# Fitting a helical minibinder to a Kordia DUF3558 protein

How can a small helical protein cover exposed aromatic rings while also accommodating the charges around them? That is the problem posed by this site on a DUF3558 domain-containing protein from Kordia, where loops bearing tyrosine and phenylalanine lie among lysines, an arginine and acidic side chains. The structures and changes in binding described here all come from prediction, with none measured.

Target sequence: MKTLHRIAIISLLTFFLTSCFGDKNTVVGQELGDTNFVNTNFSGNKKDFAALPKNMCEFISESNVKSLYPDANKILFDDGKTFMTKSCRFLVYLGDNEYDYLNGTIIAVEDAVAEGEDWKESWELKKKMSKSSSFVSDLGKAAIWIAKKRELSIKMDGYIITITVPGSPFNKDEIAKKRDYKKIAIEIAKNTGLF

Starting binder: DIIRRIISIFIELSEEDLSEDELFRRFHRAMQDVIDEDPDEFEELADDGGDGSESFFEQLEEAAPDTLNPKQIQKLKKLKKYFFE

Modelled complex:
């Protein structure tokens, strides 16, 4: 009788602990459906577009990239001279050969769509036009991952941030590593502090 | 058109006095750079079957006979093995 009572109390406590859920959107980067992709937790830009620097390399941590590419020999940053303003290029060298690097980027592009335009239809179309794409939770107003481009695009108020993660579809050694590029992109995005 | 750009780069590199390994490393780097500069065109050309890089490479091979000589075509065939095997 008393032993059964104590077992029931312990099981009830375990049940409460295992049943405790936070907000549905507490885990950043969960895949969202085609029609419910808008981040309801978005509360505005942490930085407006005008406040973003031309050299966006300050948002990309070398130690974060090294943790995501532990096989990297070295990581170099380029201030994005080959892009329009507000970018960073980061190179992951896998060995000593000057040609054996993977190219990653972060780019911010102004999205000056007037208020009242239905940007959601544009993003639904973007998802529809790319079969390798998926919507991603809790990054900006909305986020889309495009696997074939290794690309995470994040809508903000007045601009879009696009992160392309280092990788190569034509390098057999890189392909064999079977990196989770989607997870890498989300971790880089989280580490920027912009979302 | 990224196909024409990539074929042009292959021609330039194949005319240099390079070892086969050096040609392939430099071409691989250059091809990756072109694709990274125009990812939308690459996605449009790549097949959605999960092997889009091979489908893209097959488009290079289909365009090649118009501009490449037989020696260059043989090098391109070896290059496919370098990328995927």
């Amino acid at each position: 009788m008393k032993t059964l009572h104590r077992i029931a109390i312990i099981s009830l406590l375990t049940f409460f602990l295992t049943s405790c859920f936070g907000d549905k959107n507490t885990v950043v980067g969960q895949e969202l459906g085609d029609t419910n992709f808008v981040n309801t937790n978005f509360s505005g830009n942490k930085k407006d577009f005008a406040a973003l620097p031309k050299n966006m390399c300050e948002f990309i941590s070398e130690s974060n990239v090294k943790s995501l590419y532990p096989d990297a020999n070295k990581i170099l940053f380029d201030d994005g001279k080959t892009f329009m303003t507000k970018s960073c290029r980061f190179l992951v060298y896998l060995g000593d050969n000057e040609y054996d690097y993977l190219n990653g980027t972060i780019i911010a592009v102004e999205d000056a769509v007037a208020e009242g335009e239905d940007w959601k239809e544009s993003w639904e179309l973007k998802k529809k036009m790319s079969k390798s794409s998926s919507f991603v939770s809790d990054l900006g107003k909305a986020a889309i991952w495009i696997a074939k481009k290794r690309e995470l695009s994040i809508k903000m108020d007045g601009y879009i941030i696009t992160i392309t993660v280092p990788g190569s579809p034509f390098n057999k050694d890189e392909i064999a590593k079977k990196r989770d590029y989607k997870k890498i992109a989300i971790e880089i995005a989280k580490n920027t502090g912009l979302f | 058109d990224i196909i024409r750009r990539i074929i042009s780069i292959f021609i330039e590199l194949s005319e240099e006095d390079l070892s086969e390994d050096e040609l392939f490393r430099r071409f691989h780097r250059a091809m990756q750079d072109v694709i990274d500069e125009d990812p939308d065109e690459f996605e449009e050309l790549a097949d959605d079957g999960g092997d889009g890089s091979e489908s893209f490479f097959e488009q290079l091979e289909e365009a090649a006979p118009d501009t490449l000589n037989p020696k260059q075509i043989q090098k391109l065939k070896k290059l496919k093995k370098y990328f995927f095997e």

Each round tests substitutions in the baseline, the best design so far. Residues numbered up to 85 are the binder's, and all higher numbers here are the target's.

## Helix 4, away from the target

What does Thr67 to Ser do? The calculation is indifferent, and the baseline stays. Neither side chain touches the target steadily, so losing a methyl group plausibly matters little. Elsewhere, binder Asp36 gains a hydrogen bond to target Asn103, without evident benefit.

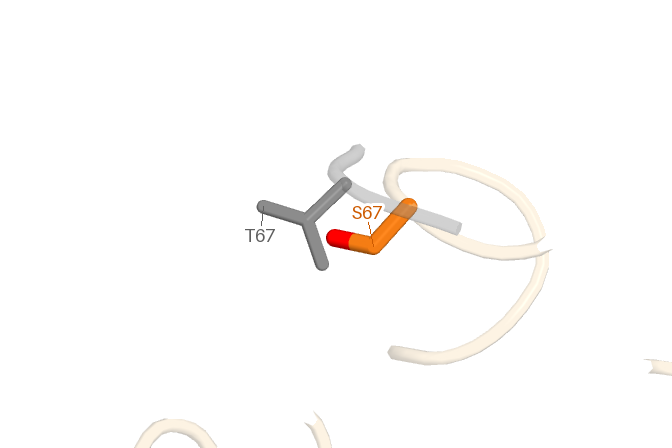
Thr67 to Ser, with no target residue near enough to draw; close-ups show old side chains in gray, new ones in orange and target residues in blue. Dashes in these pictures mark polar contacts in a single prediction; the discussion ignores those that don't recur across predictions.

## Helix 3 and its neighbors

How does Pro39 to Tyr fare in helix 3? It is disfavored by the calculation. Proline packs against target Lys149, whereas the tyrosine variant cannot be placed confidently on the target. The large ring may be hard to accommodate there.

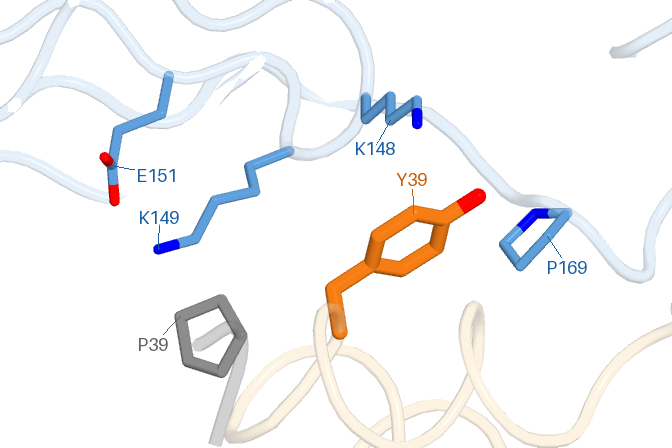
Pro39 to Tyr, with target Lys148, Lys149, Glu151 and Pro169.

What about reversing a charge, with Glu43 to Lys? The calculation disfavors it. Glutamate hydrogen-bonds to target Ser130 and lies against Lys148 and Lys149. The variant's pose is uncertain, but a positive charge beside those lysines would be expected to repel them.

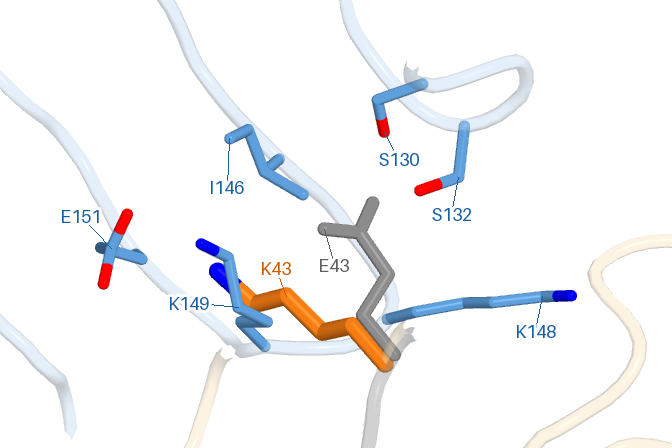
Glu43 to Lys, overlaid on the earlier pose, with target Ser130, Lys148 and Lys149.

What happens when Arg29 to Phe, Met31 to Lys and Glu43 to His come together? The combination is disfavored. In the baseline, Arg29 packs on target Tyr99 and Tyr101 and bonds to the latter's backbone, Met31 touches Phe170, and Glu43 sits by the lysines. With all three replaced and no reliable pose, we cannot single out a cause.

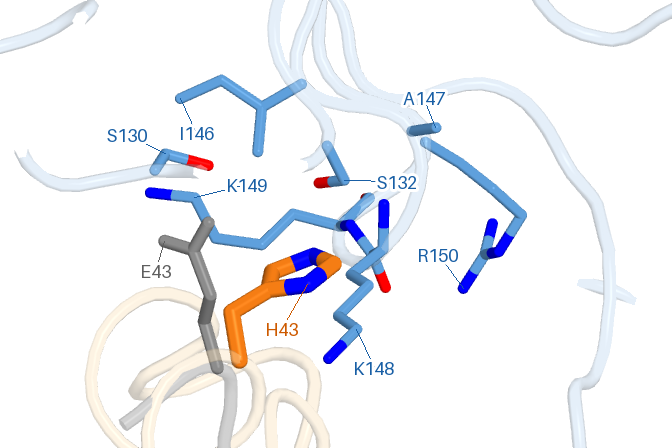
Glu43 to His, overlaid on the earlier pose, with target Ser130, Lys148 and Lys149.

And Pro39 to Ser? This substitution is favored by the calculation and enters the baseline. Serine packs on target Lys149 just as proline does, so the contacts leave the gain unexplained. Taken with the tyrosine result, it suggests that a small, polar side chain suits this spot.

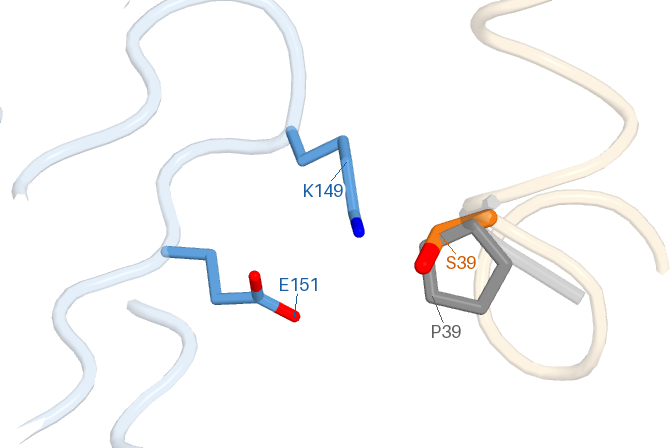
Pro39 to Ser, with target Lys149 and Glu151.

What comes of Asp51 to Tyr, in the loop after helix 3? The calculation comes out against it. Aspartate only grazes target Pro169 and Ile175, while tyrosine packs on Ala147, Lys148 and Pro169 and hydrogen-bonds to the Ala147 backbone. Added contact evidently guarantees nothing; perhaps losing a negative charge near the lysines outweighs it.

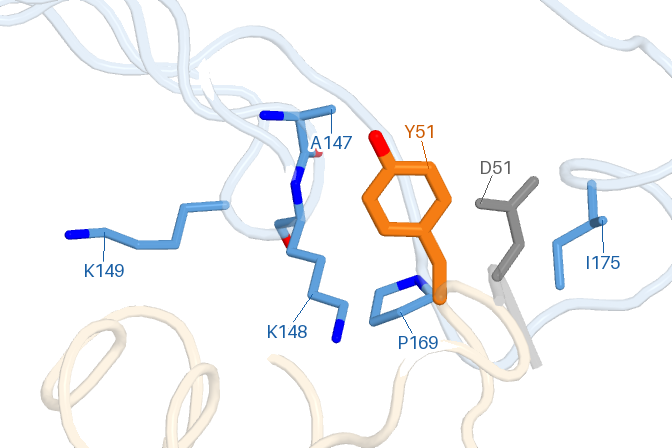
Asp51 to Tyr, with target Ala147, Lys148, Pro169 and Ile175.

## The face of helix 2

How is Arg29 to Lys received? It is strongly disfavored, although the charge is unchanged. Arginine's flat guanidinium group can lie against rings like target Tyr99 and Tyr101, and it is unclear how lysine would sit, since the variant has no dependable pose. We can infer only that positive charge is not enough.

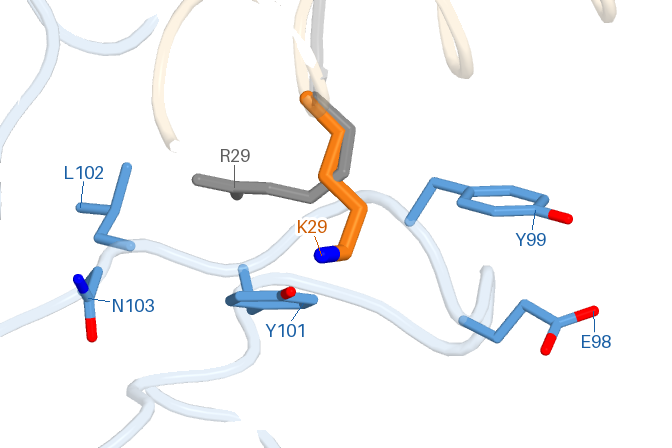
Arg29 to Lys, overlaid on the earlier pose, with target Tyr99, Tyr101 and Asn103.

What of Asp33 to Ala? The calculation disfavors this heavily too, and the binder's placement becomes uncertain. Aspartate merely brushes target Tyr101, which does not explain so large an effect. It might help position Arg29, a helical turn away, but that is conjecture.

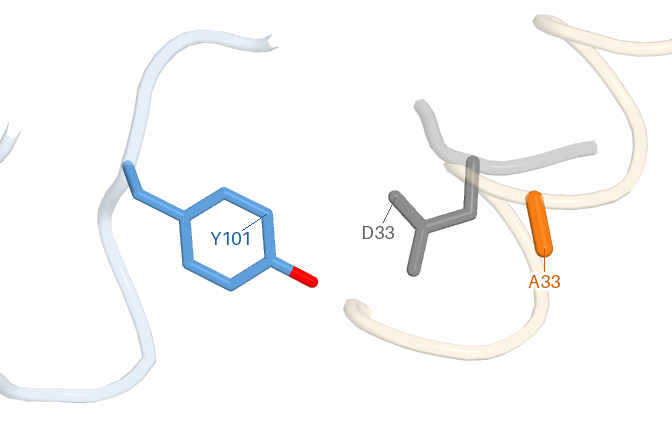
Asp33 to Ala, with target Tyr101.

Where does Gln32 to Asp leave us? About level in the calculation, so glutamine stays. Both side chains pack on and hydrogen-bond to target Ser168, suggesting that either polar group can do the job. Elsewhere, binder Asp47 loses a backbone hydrogen bond to Lys148.

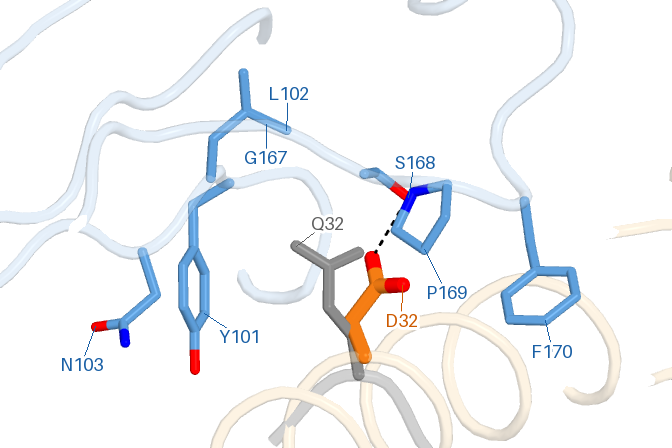
Gln32 to Asp, with target Tyr101, Ser168 and Phe170.

## Around target Phe170 and the nearby charges

What if Phe42 to Ile, Ser53 to Tyr and Phe83 to Ser are combined? The trio is disfavored by the calculation, with no trustworthy pose. All three original residues, from helices 3, 4 and 5, pack on target Phe170, and Phe42 also meets Pro169. Removing two rings and adding another may disrupt this enclosure, though the individual effects are inseparable.

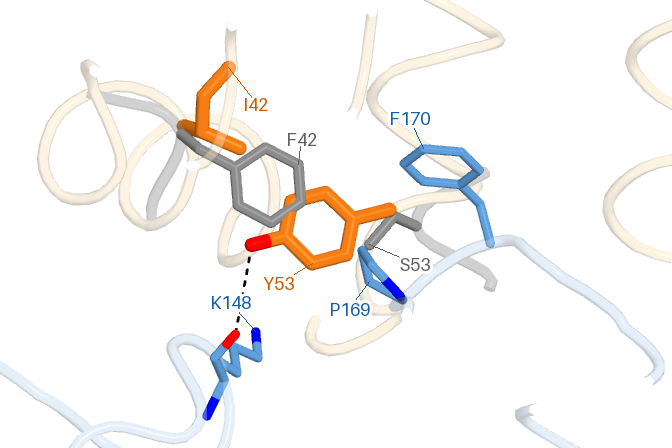
Ser53 to Tyr and Phe42 to Ile, with target Lys148, Pro169 and Phe170.

How about Asp40 to Tyr, back in helix 3? The calculation disfavors it by a wide margin. Aspartate forms a salt bridge with target Lys149, which a neutral ring cannot reproduce. The new pose is unresolved, but losing that charge pair is a likely cause.

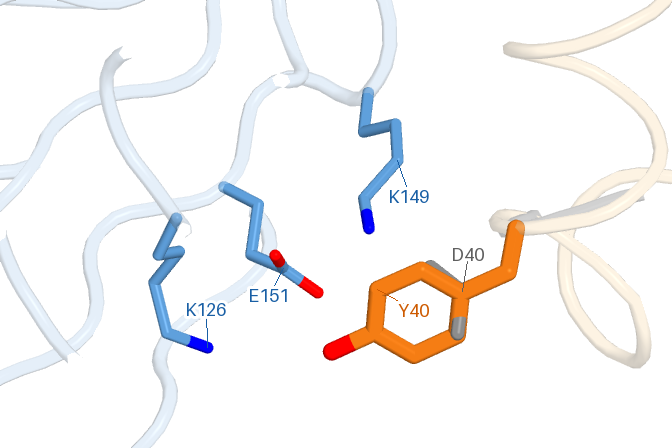
Asp40 to Tyr, with target Lys126, Lys149 and Glu151.

What does His28 to Arg do in helix 2? It is strongly favored and joins the baseline. Histidine hydrogen-bonds to target Ser168; arginine trades that for a salt bridge with Asp100 while still packing on Phe170 and Asn171. Its reach and charge probably account for the gain. Meanwhile, binder Asp48 takes over from Asp47 in making a backbone bond to Lys148, and Asp51 settles against Pro169.

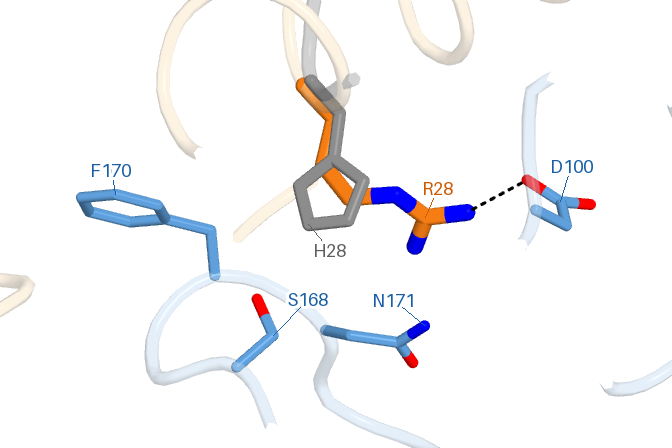
His28 to Arg, with target Asp100, Ser168, Phe170 and Asn171.

And Ser53 to Gly, in helix 4? The calculation favors it, so it is carried forward. Serine presses on target Pro169 and Phe170, glycine hardly reaches them, and binder Glu43 gains a hydrogen bond to Ser132. Removing the side chain may let the surfaces settle together, which would also fit the earlier result for the combination containing tyrosine here.

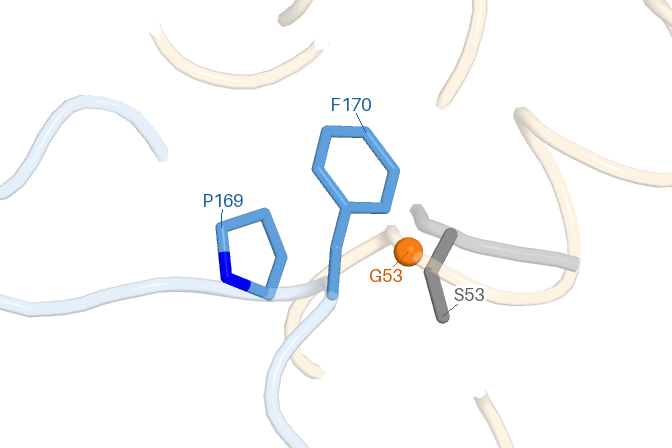
Ser53 to Gly, with target Pro169 and Phe170.

## Helix 2 and the binder's periphery

How do Ile35 to Thr, Asp36 to Gln and Thr67 to Ser fare together? The set is favored by the calculation and becomes the baseline. Threonine keeps isoleucine's contact with target Phe170 but gives up Pro169. Glutamine exchanges aspartate's salt bridge to Arg150 for hydrogen bonds to Arg150 and the Asn103 backbone, and packs on Thr164. Binder Arg26, Arg29 and Gln32 also gain hydrogen bonds to the target's tyrosine stretch.

Ser67 remains out of steady contact and was neutral alone. That points toward the helix 2 pair, without separating their contributions.

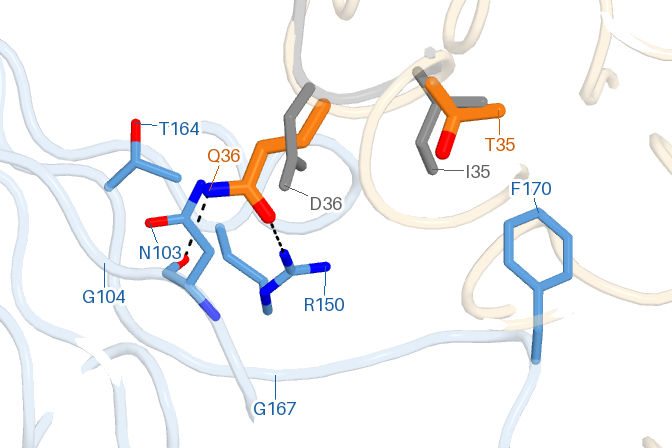
Asp36 to Gln and Ile35 to Thr, with the old binder overlaid on the new pose, beside target Asn103, Arg150, Thr164 and Phe170.

What, then, of Arg29 to Val? The calculation has no clear preference, and arginine stays. Valine still packs on target Tyr99 and Tyr101 but loses the hydrogen bonds to their backbones. Binder Asp33 now bonds to Tyr101 and Asn103, and Gln32 touches Leu102, while Arg26 loses its bond to Tyr99, Glu43 its packing on Lys148, and Asp47 its salt bridge to Lys131.

These shifts may cancel out. Arginine is thus replaceable here, though the lysine variant was tested in an earlier baseline and is not directly comparable.

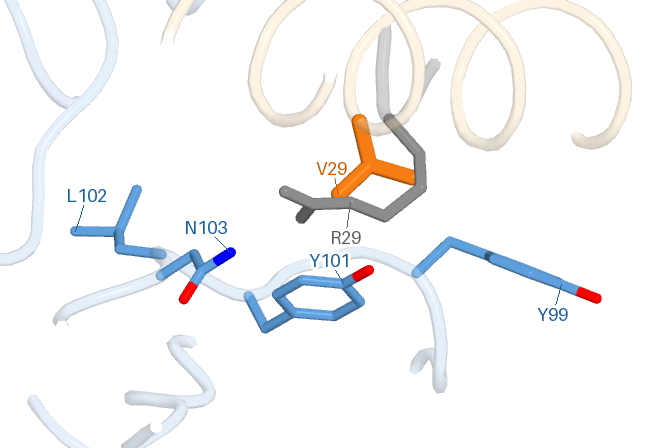
Arg29 to Val, with target Tyr99, Tyr101, Leu102 and Asn103.

What does Glu85 to Asp change at the binder's C-terminus? Essentially nothing in the calculation, and it is not kept. Either acid only skims target Lys172, so side-chain length probably matters little.

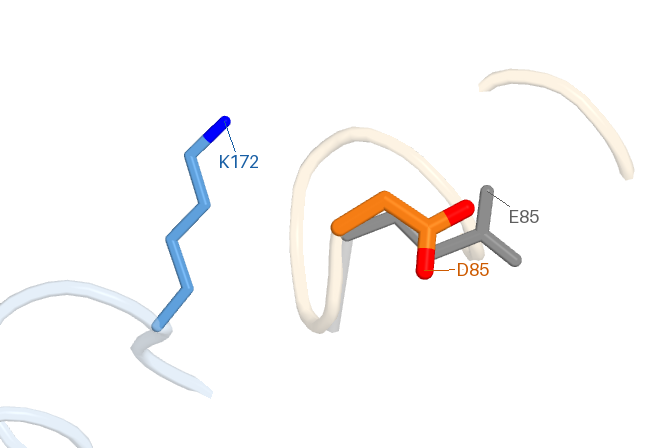
Glu85 to Asp, with target Lys172.

## What this target wants

The best design carries Arg28, Thr35, Gln36, Ser39, Gly53 and Ser67. It is strongly favored over the start, and its interface is predicted with confidence.

Final binder: DIIRRIISIFIELSEEDLSEDELFRRFRRAMQDVTQEDSDEFEELADDGGDGGESFFEQLEEAAPDSLNPKQIQKLKKLKKYFFE

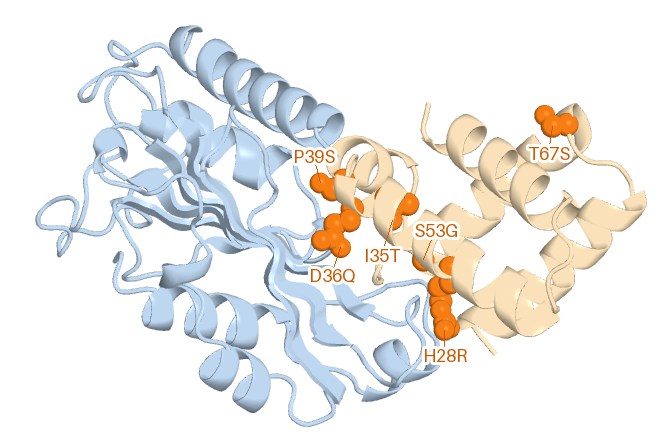
The final complex, with the target in pale blue, the binder in pale orange and side chains that differ from the start as orange spheres.

The predictions favor a largely nonpolar enclosure for target Phe170, supplied by binder Met31, Thr35, Phe56, Phe83 and Phe84, with Phe42 against neighboring Pro169. Along helix 2, they favor arginine at 28, which joins Arg25 in pairing with target Asp100, and a residue at 29 that packs on Tyr99 and Tyr101, either arginine or valine. Polar side chains at 32 and 36 supply hydrogen bonds.

Facing target Lys148 and Lys149, the predictions favor acids, notably Asp40 and Glu43, and they prefer small residues at 39 and 53. They argue against tyrosine at 39, 40 or 51, lysine at 29 or 43, and alanine at 33, however slight the contact of Asp33 appears.